Antibody variants against ribosomal protein bS16

A lysine sits at the end of a helix in small ribosomal subunit protein bS16, offering a long, positively charged side chain to an approaching binder. The antibody Fv in this series meets it with a light-chain loop, while other loops lie along the helix and the turn beyond it. The structures here are computed, and every change in binding is a prediction rather than a measurement.

The target sequence: MLMIRLSRRGARKQPHYRIVVIEKDRARDGRSVEVVGTYNPRTNPGSIELKRERVEYWVSKGAQMSDRVKKLWDKTPAAPASVA

The starting antibody: VH: QVQLVQSGAEVKKPGSSVKVSCKASGGSFSYVVIHWVRQAPGQGLEWMGGIFPSDGTTDYNQRFKGRVTITADESTSTAYMELSSLRSEDTAVYYCARTKFSLFRKTYEDYWGQGTLVTVSS VL: DIVMTQTPLSLSVTPGQPASISCRSSQSVLNLFGIYMLHWYLQKPGQSPQLLIYFASNRFSGVPDRFSGSGSGTDFTLKISRVEAEDVGVYYCMQGFGLSDTFGQGTKLEIK

Folding the sequences together gives this model.
């Protein structure tokens, strides 16, 4: 099952997150994990970066979002398509 | 305007391999999926697999059980499908297709190659 | 794999009359953004498949407005309001939701 969730990075009291897609069948070699964004709750306002087109692709393939990722997704305005 | 041009027809013996190319012109491989779909004579369409050329991620139809290998070269805008251990039932027209869509904008791009006939006979 | 079942498999229509093709998926093809990953293709004789309808109901660029798609849940329909000679070919529904894309069996449309 495909899931888009937060993956914690950073020091114990200084959380910084990656937003990652997890696929159980590919987890062993690391290639099944794609980083589709970052979240730093320590900035004011909190810093969110999302590769929205990559998220949309994985959603199109049946990926689910954790409640926290869904909340971050809803806070991020849709941007024009990017080719970078 | 995007065009997909595939390599020419091939005649192969059982047990050999075939590699079909699909060259895109008039568009980039960024943020697209290249799919391979085959059609046996008189039969329907069968998805074989796809690739994201930008990062090389592939997904395959399990029915081919590792006989299919899909690759892409972004610098030449060319995708390849290799099918190994050929059998007579692999005789088919092989299509490549390029898709790109946006769920937010509800847009869809869809382009198909002309097809490549692969005949497997002894 | 998600199995796509089309009915009928063959259809013979008088020019100017309507046609309707059904497609049923073995499970949901609705993503979390509320979009059906269900598409309709036409393959004219001797040609590559061409997209007609995407996301269940959106007409692809250049497709005549006599073609429409609808559906919900697992049941989808392609309608042709007035069949023309150029509409001859095999119609496929296709789902792009799971990791493997799958096509229906095809519906051959002929003019009688």
């Amino acid at each position: 099952m495909l899931m888009i969730r937060l993956s914690r990075r950073g020091a114990r009291k200084q959380p910084h997150y990656r937003i990652v897609v997890i696929e159980k069948d590919r987890a062993r070699d690391g290639r099944s994990v794609e980083v589709v964004g970052t979240y730093n709750p320590r900035t004011n306002p909190g810093s969110i970066e999302l590769k929205r087109e990559r998220v949309e692709y994985w959603v199109s393939k049946g990926a689910q979002m954790s409640d926290r990722v869904k909340k971050l997704w809803d806070k991020t305005p849709a941007a024009p398509a990017s080719v970078a | 305007q995007v065009q997909l041009v595939q390599s020419g027809a091939e005649v192969k013996k059982p047990g050999s391999s075939v590699k079909v190319s699909c060259k895109a012109s008039g568009g980039s491989f960024s943020y697209v999926v290249i799919h391979w779909v085959r059609q046996a004579p008189g039969q329907g369409l069968e998805w074989m697999g796809g690739i994201f050329p930008s990062d090389g991620t592939t997904d395959y139809n399990q029915r081919f059980k590792g006989r299919v290998t899909i690759t892409a070269d972004e610098s030449t805008s060319t995708a390849y499908m290799e099918l190994s251990s050929l059998r007579s039932e692999d005789t088919a027209v092989y299509y490549c297709a390029r898709t790109k869509f946006s769920l937010f904008r509800k847009t869809y791009e869809d382009y198909w190659g002309q097809g490549t006939l692969v005949t497997v006979s002894s | 794999d998600i199995v796509m079942t089309q009915t009928p498999l063959s259809l013979s229509v008088t020019p100017g009359q309507p046609a309707s093709i059904s497609c049923r998926s073995s499970q949901s093809v609705l993503n979390l953004f509320g979009i059906y990953m269900l598409h309709w293709y036409l393959q004219k004789p001797g040609q590559s498949p061409q997209l007609l309808i995407y996301f269940a109901s959106n007409r692809f660029s250049g497709v005549p407005d006599r073609f429409s798609g609808s559906g919900s849940g697992t049941d989808f329909t392609l309608k042709i309001s007035r069949v023309e000679a150029e509409d001859v070919g095999v119609y496929y529904c296709m789902q792009g939701f799971g990791l493997s894309d799958t096509f229906g069996q095809g519906t051959k449309l002929e003019i009688k």

Residues are numbered sequentially along each chain, not by an antibody scheme. Each design is made from and compared with the baseline, the best design so far.

The first mutation is heavy-chain R105L in CDR-H3, where the arginine grazes the target's Ala79, Pro80 and Ala81. It is predicted to impair binding. No reliable pose emerges, and such light contacts do little to explain the loss.

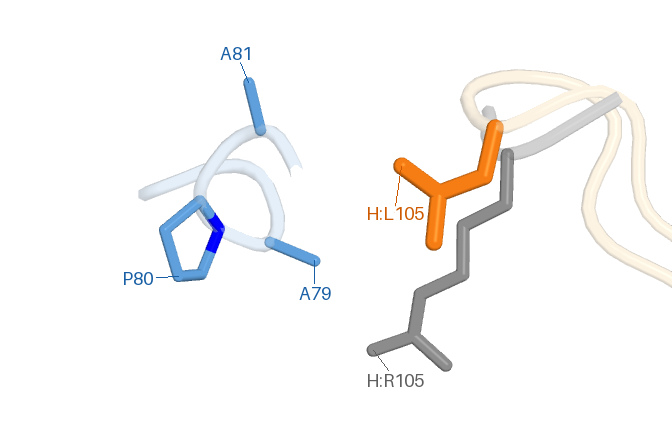
Heavy-chain R105L beside target Ala79, Pro80 and Ala81, with the old side chain gray, the new one orange and target residues blue. Only one of the repeated predictions is pictured each time, with dashes for its possible hydrogen bonds; the description keeps to bonds found in a majority of the models.

Heavy-chain V33R replaces a CDR-H1 valine that rests against the target's Tyr57. The modelled interface improves, and this becomes the baseline. The arginine lies near the target's Lys61, a like-charge pairing that cannot explain the gain. Heavy-chain Leu103 now also reaches the target's Ser60, so the benefit may be indirect.

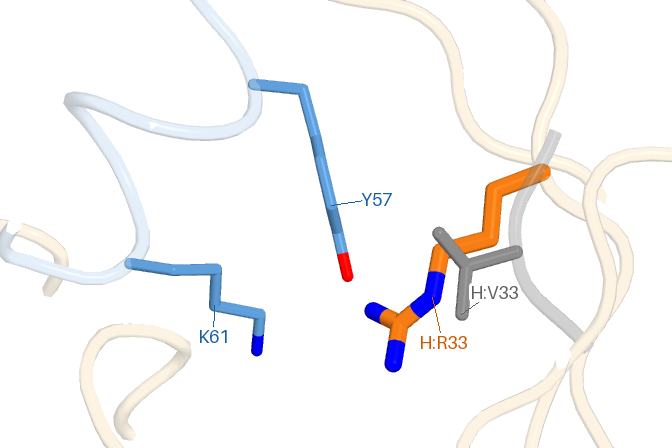
Heavy-chain V33R with target Tyr57 and Lys61.

Next comes heavy-chain L103I + light-chain L99V. Heavy-chain Leu103, in CDR-H3, nestles among the target's Glu56, Val59 and Ser60 and makes a backbone hydrogen bond to Glu56, while light-chain Leu99 only brushes target Lys61. The pair is predicted to impair binding severely, leaving no dependable pose. Isoleucine's branch near the backbone may fit the helix poorly, though either mutation could be responsible.

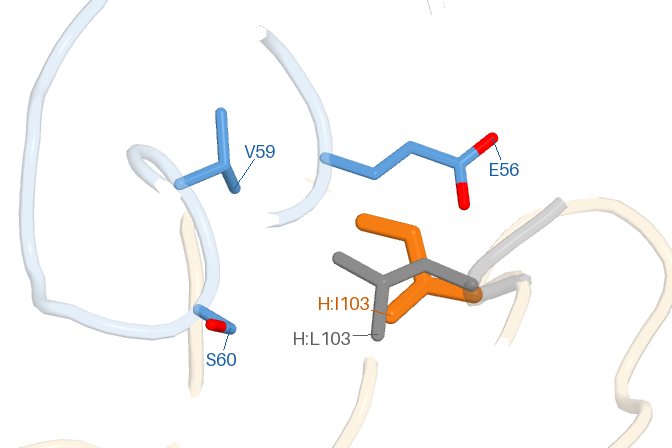
Heavy-chain L103I with target Glu56, Val59 and Ser60.

Light-chain M37N changes a CDR-L1 methionine lying against the target's Ser60. Predicted binding is essentially unchanged, and the baseline keeps methionine. Asparagine hydrogen-bonds to the backbone of that serine, perhaps trading packing for a polar contact of similar worth.

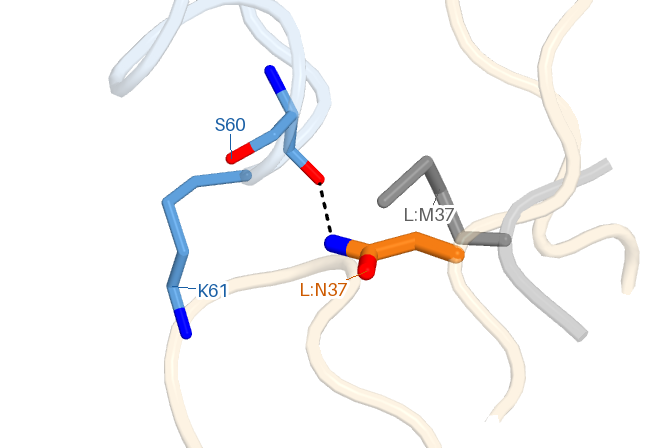
Light-chain M37N with target Ser60 and Lys61.

Heavy-chain L103F puts an aromatic ring where leucine meets the target's Glu56, Val59 and Ser60. The modelled interface deteriorates sharply. The antibody cannot be placed with confidence, which suggests that being hydrophobic is not enough here and shape matters too.

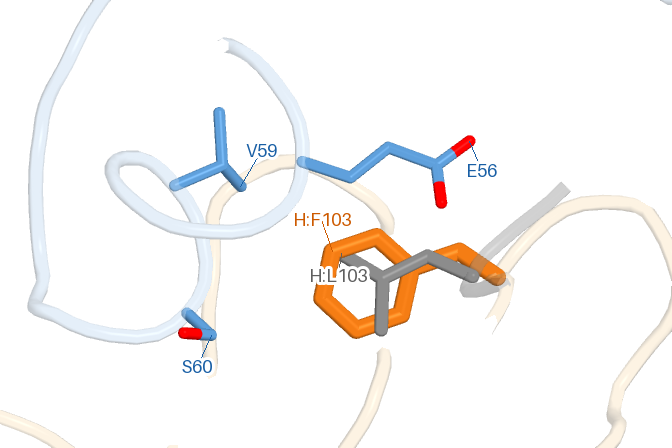
Heavy-chain L103F with target Glu56, Val59 and Ser60.

Heavy-chain L103E swaps the same helix-facing leucine for an acid. This is predicted to impair binding greatly, and the pose is uncertain. A carboxylate would plausibly be repelled by the target's Glu56 and make a poor partner for its Val59.

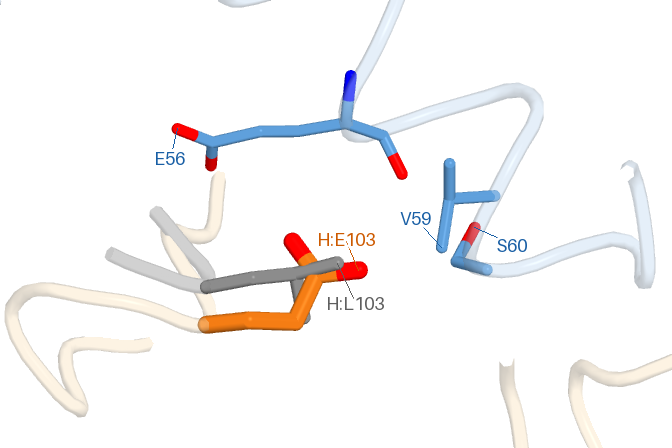
Heavy-chain L103E with target Glu56, Val59 and Ser60.

With heavy-chain R33W, tryptophan replaces the arginine near the target's Lys61. The modelled interface deteriorates badly, with no convincing pose. Any relief of charge repulsion seems to be outweighed, possibly because a rigid, bulky ring fits less easily than a flexible polar chain.

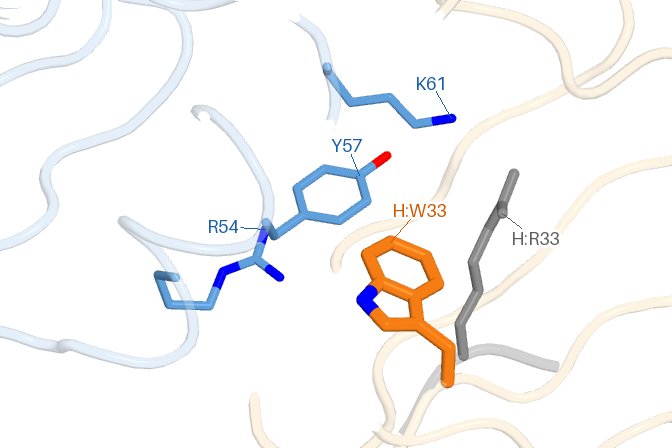
Heavy-chain R33W with target Arg54, Tyr57 and Lys61.

Heavy-chain R33I + S54T changes that arginine near target Lys61 together with a CDR-H2 serine that has no consistent target contact. The design is predicted to impair binding by a wide margin. Isoleucine touches the target's Tyr57, as valine did, and threonine finds no regular partner. Heavy-chain Phe52 loses target Tyr57, and heavy-chain Leu103 loses target Ser60. This fits the idea that arginine helps seat neighboring loops, although the mutations are not separated.

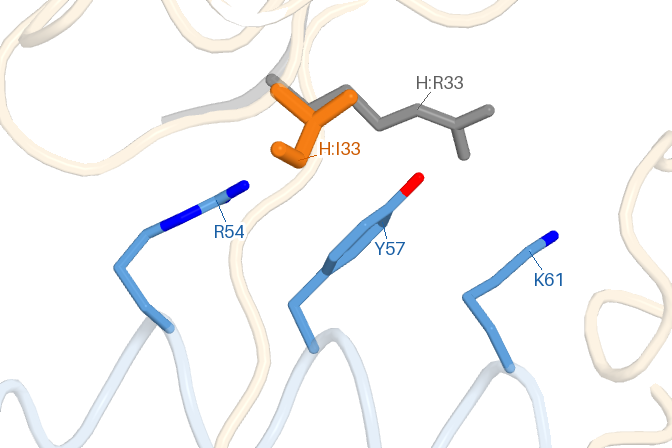
Heavy-chain R33I with target Arg54, Tyr57 and Lys61.

Heavy-chain R105F + light-chain N31Y introduces two aromatic rings. In the baseline, the arginine hydrogen-bonds to the backbone of target Ala79, and the CDR-L1 asparagine leans on target Val59. The modelled interface deteriorates steeply, and no clear arrangement emerges. A lost hydrogen bond, crowding at the helix, or both could be the cause.

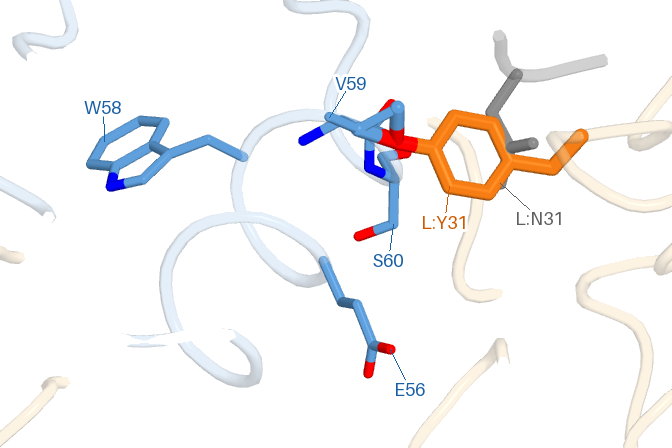
Light-chain N31Y with target Glu56, Trp58, Val59 and Ser60.

Light-chain D101H alters the CDR-L3 aspartate that forms a salt bridge with the target's Lys61. It is predicted to impair binding severely. There is no trustworthy pose to inspect, but histidine cannot supply a negative charge, so the lysine probably loses an important partner.

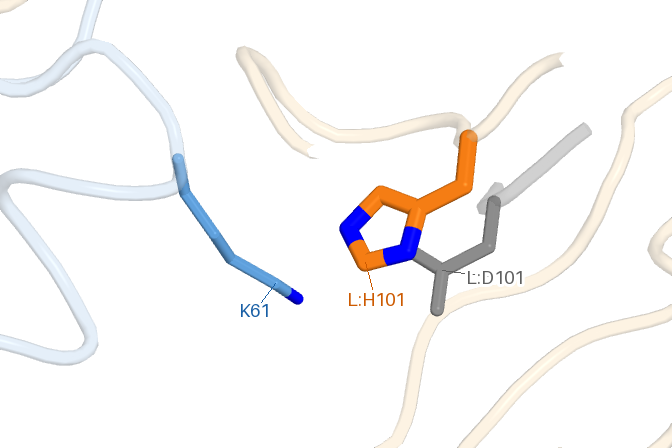
Light-chain D101H with target Lys61.

Heavy-chain L103R brings a positive charge to leucine's place among target Glu56, Val59 and Ser60. The modelled interface deteriorates. Arginine forms a salt bridge with Glu56, but the pose shifts. Light-chain Asn31 moves from target Val59 to Ser60, light-chain Leu32 loses target Met65, and heavy-chain Phe104 loses target Ala78. The new contacts apparently do not repay the disturbed packing.

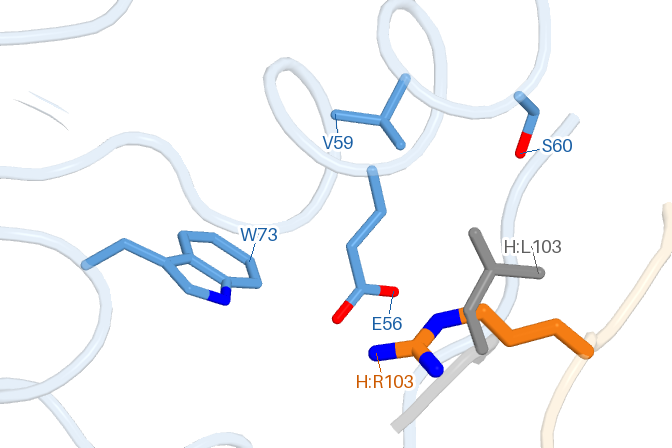
Heavy-chain L103R with target Glu56, Val59, Ser60 and Trp73.

In light-chain M37Y, tyrosine replaces the methionine against the target's Ser60. This is predicted to impair binding greatly, and the antibody's placement becomes unclear. Since methionine and asparagine are both accommodated, the ring is probably too bulky.

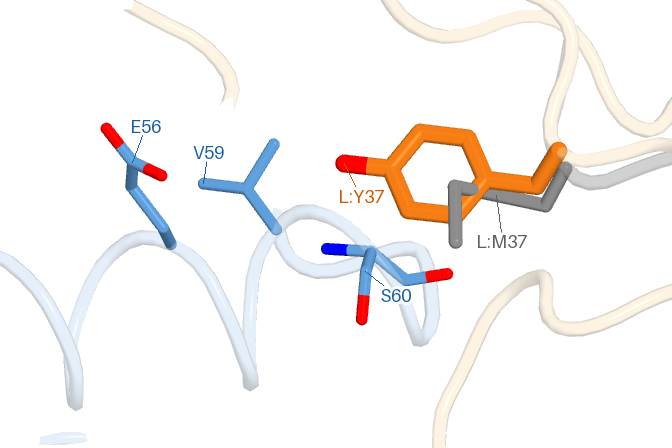
Light-chain M37Y laid onto the earlier design's pose, with target Glu56, Val59 and Ser60.

Heavy-chain D55Q neutralizes a CDR-H2 aspartate that forms a salt bridge with the target's Arg54 and lies close to its Glu34. The mutation is predicted to improve binding and joins V33R in the baseline. Glutamine rests against Arg54, and heavy-chain Thr57 gains contact with target Trp58. Easing repulsion from Glu34 may be worth more than the salt bridge.

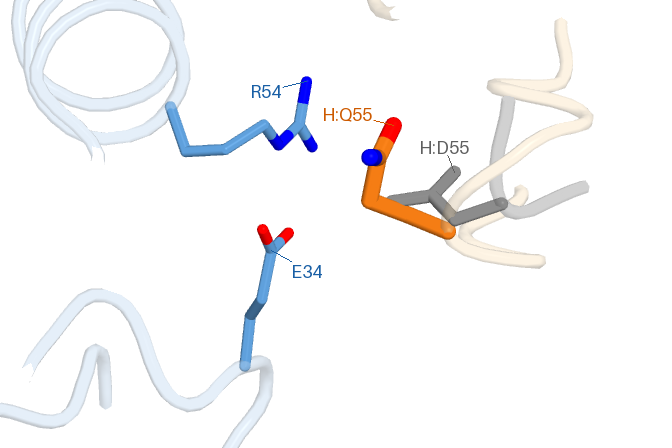
Heavy-chain D55Q with target Glu34 and Arg54.

Heavy-chain R33I + L103F replaces both the arginine near target Lys61 and the leucine on target Glu56, Val59 and Ser60. The modelled interface deteriorates sharply, without a credible pose. This agrees with earlier designs carrying either mutation, though their shares here are unknown.

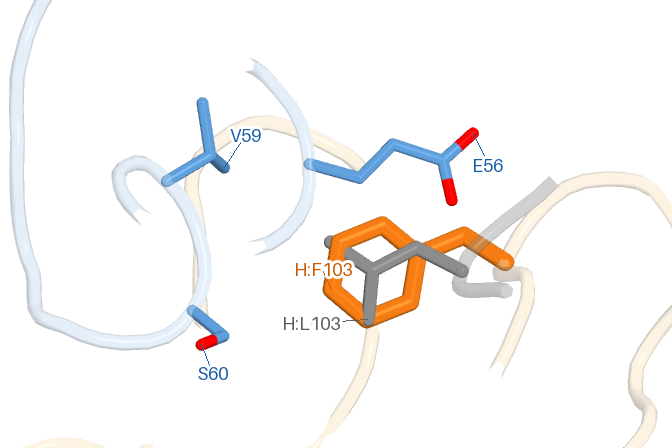
Heavy-chain L103F with target Glu56, Val59 and Ser60.

Heavy-chain F101D exchanges a CDR-H3 phenylalanine covering the target's Ser60 for aspartate. It is predicted to impair binding heavily, and the pose is unresolved. A short, charged side chain probably cannot replace the ring's surface and is costly to bury.

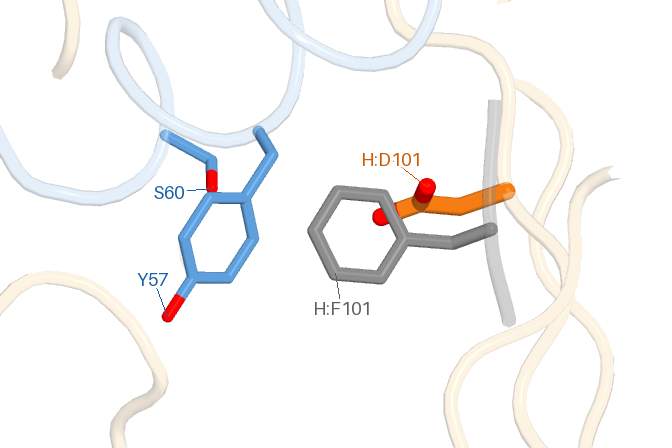
Heavy-chain F101D with target Tyr57 and Ser60.

Heavy-chain K100H + light-chain F97L changes a CDR-H3 lysine that skims target Glu53 and a CDR-L3 phenylalanine lying over target Gly62. The modelled interface deteriorates. Histidine stays at the fringe of Glu53, and leucine touches target Lys61 as well as Gly62. Heavy-chain Leu103 and Phe104, however, lose target Val59 and Ala78 respectively, so either mutation may be loosening CDR-H3.

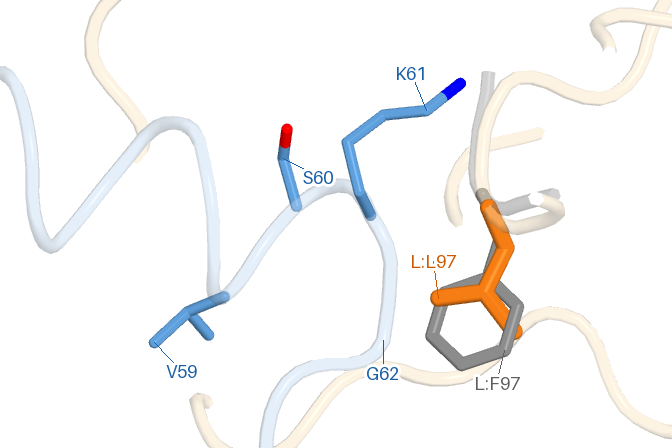
Light-chain F97L with target Val59, Ser60, Lys61 and Gly62.

Heavy-chain Y31S + T57L changes a CDR-H1 tyrosine lying against target Glu53 and Arg54, and a CDR-H2 threonine that hydrogen-bonds to target Glu34 and touches Trp58. The pair is predicted to improve binding and is carried forward. Serine hydrogen-bonds to Glu53, while leucine gives up the Glu34 bond and stays against Trp58. A small hydroxyl may suit the acid, and a larger hydrophobic group the indole ring, but neither mutation can be credited alone.

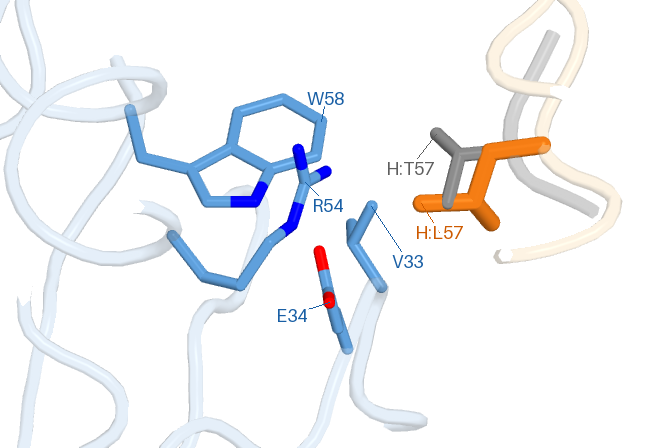
Heavy-chain T57L with target Val33, Glu34, Arg54 and Trp58.

The best design overall carries heavy-chain Y31S + V33R + D55Q + T57L. It is predicted to improve binding greatly over the start, with moderate confidence in the modelled interface.

Its sequence: VH: QVQLVQSGAEVKKPGSSVKVSCKASGGSFSSVRIHWVRQAPGQGLEWMGGIFPSQGLTDYNQRFKGRVTITADESTSTAYMELSSLRSEDTAVYYCARTKFSLFRKTYEDYWGQGTLVTVSS VL: DIVMTQTPLSLSVTPGQPASISCRSSQSVLNLFGIYMLHWYLQKPGQSPQLLIYFASNRFSGVPDRFSGSGSGTDFTLKISRVEAEDVGVYYCMQGFGLSDTFGQGTKLEIK

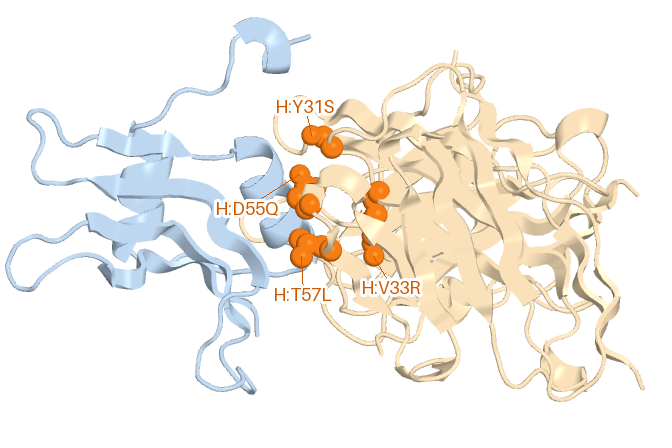
The whole final complex, with the target pale blue, the antibody pale orange and side chains that differ from the start as orange spheres.

The predictions favor a binder that gives the target's Lys61 an acidic partner, light-chain Asp101, supported by backbone hydrogen bonds from light-chain Gly96 and Gly98. Around the target's Val59 and Ser60, they favor closely fitted hydrophobic side chains: leucine at heavy-chain 103 and phenylalanine at heavy-chain 101. Light-chain Leu32 and Phe33, never varied here, extend that patch toward target Met65. Light-chain 37 accepts methionine or asparagine.

Arginine is preferred at heavy-chain 33 and 105, for reasons the contacts leave unclear. Facing the target's Glu34 and Arg54, neutral glutamine at heavy-chain 55 fares better than aspartate, and serine at heavy-chain 31 with leucine at 57 is favored as a pair. The predictions argue against aromatic rings at heavy-chain 33 and 103 or light-chain 37, charges at heavy-chain 101 or 103, and leaving the target's Lys61 without its salt bridge.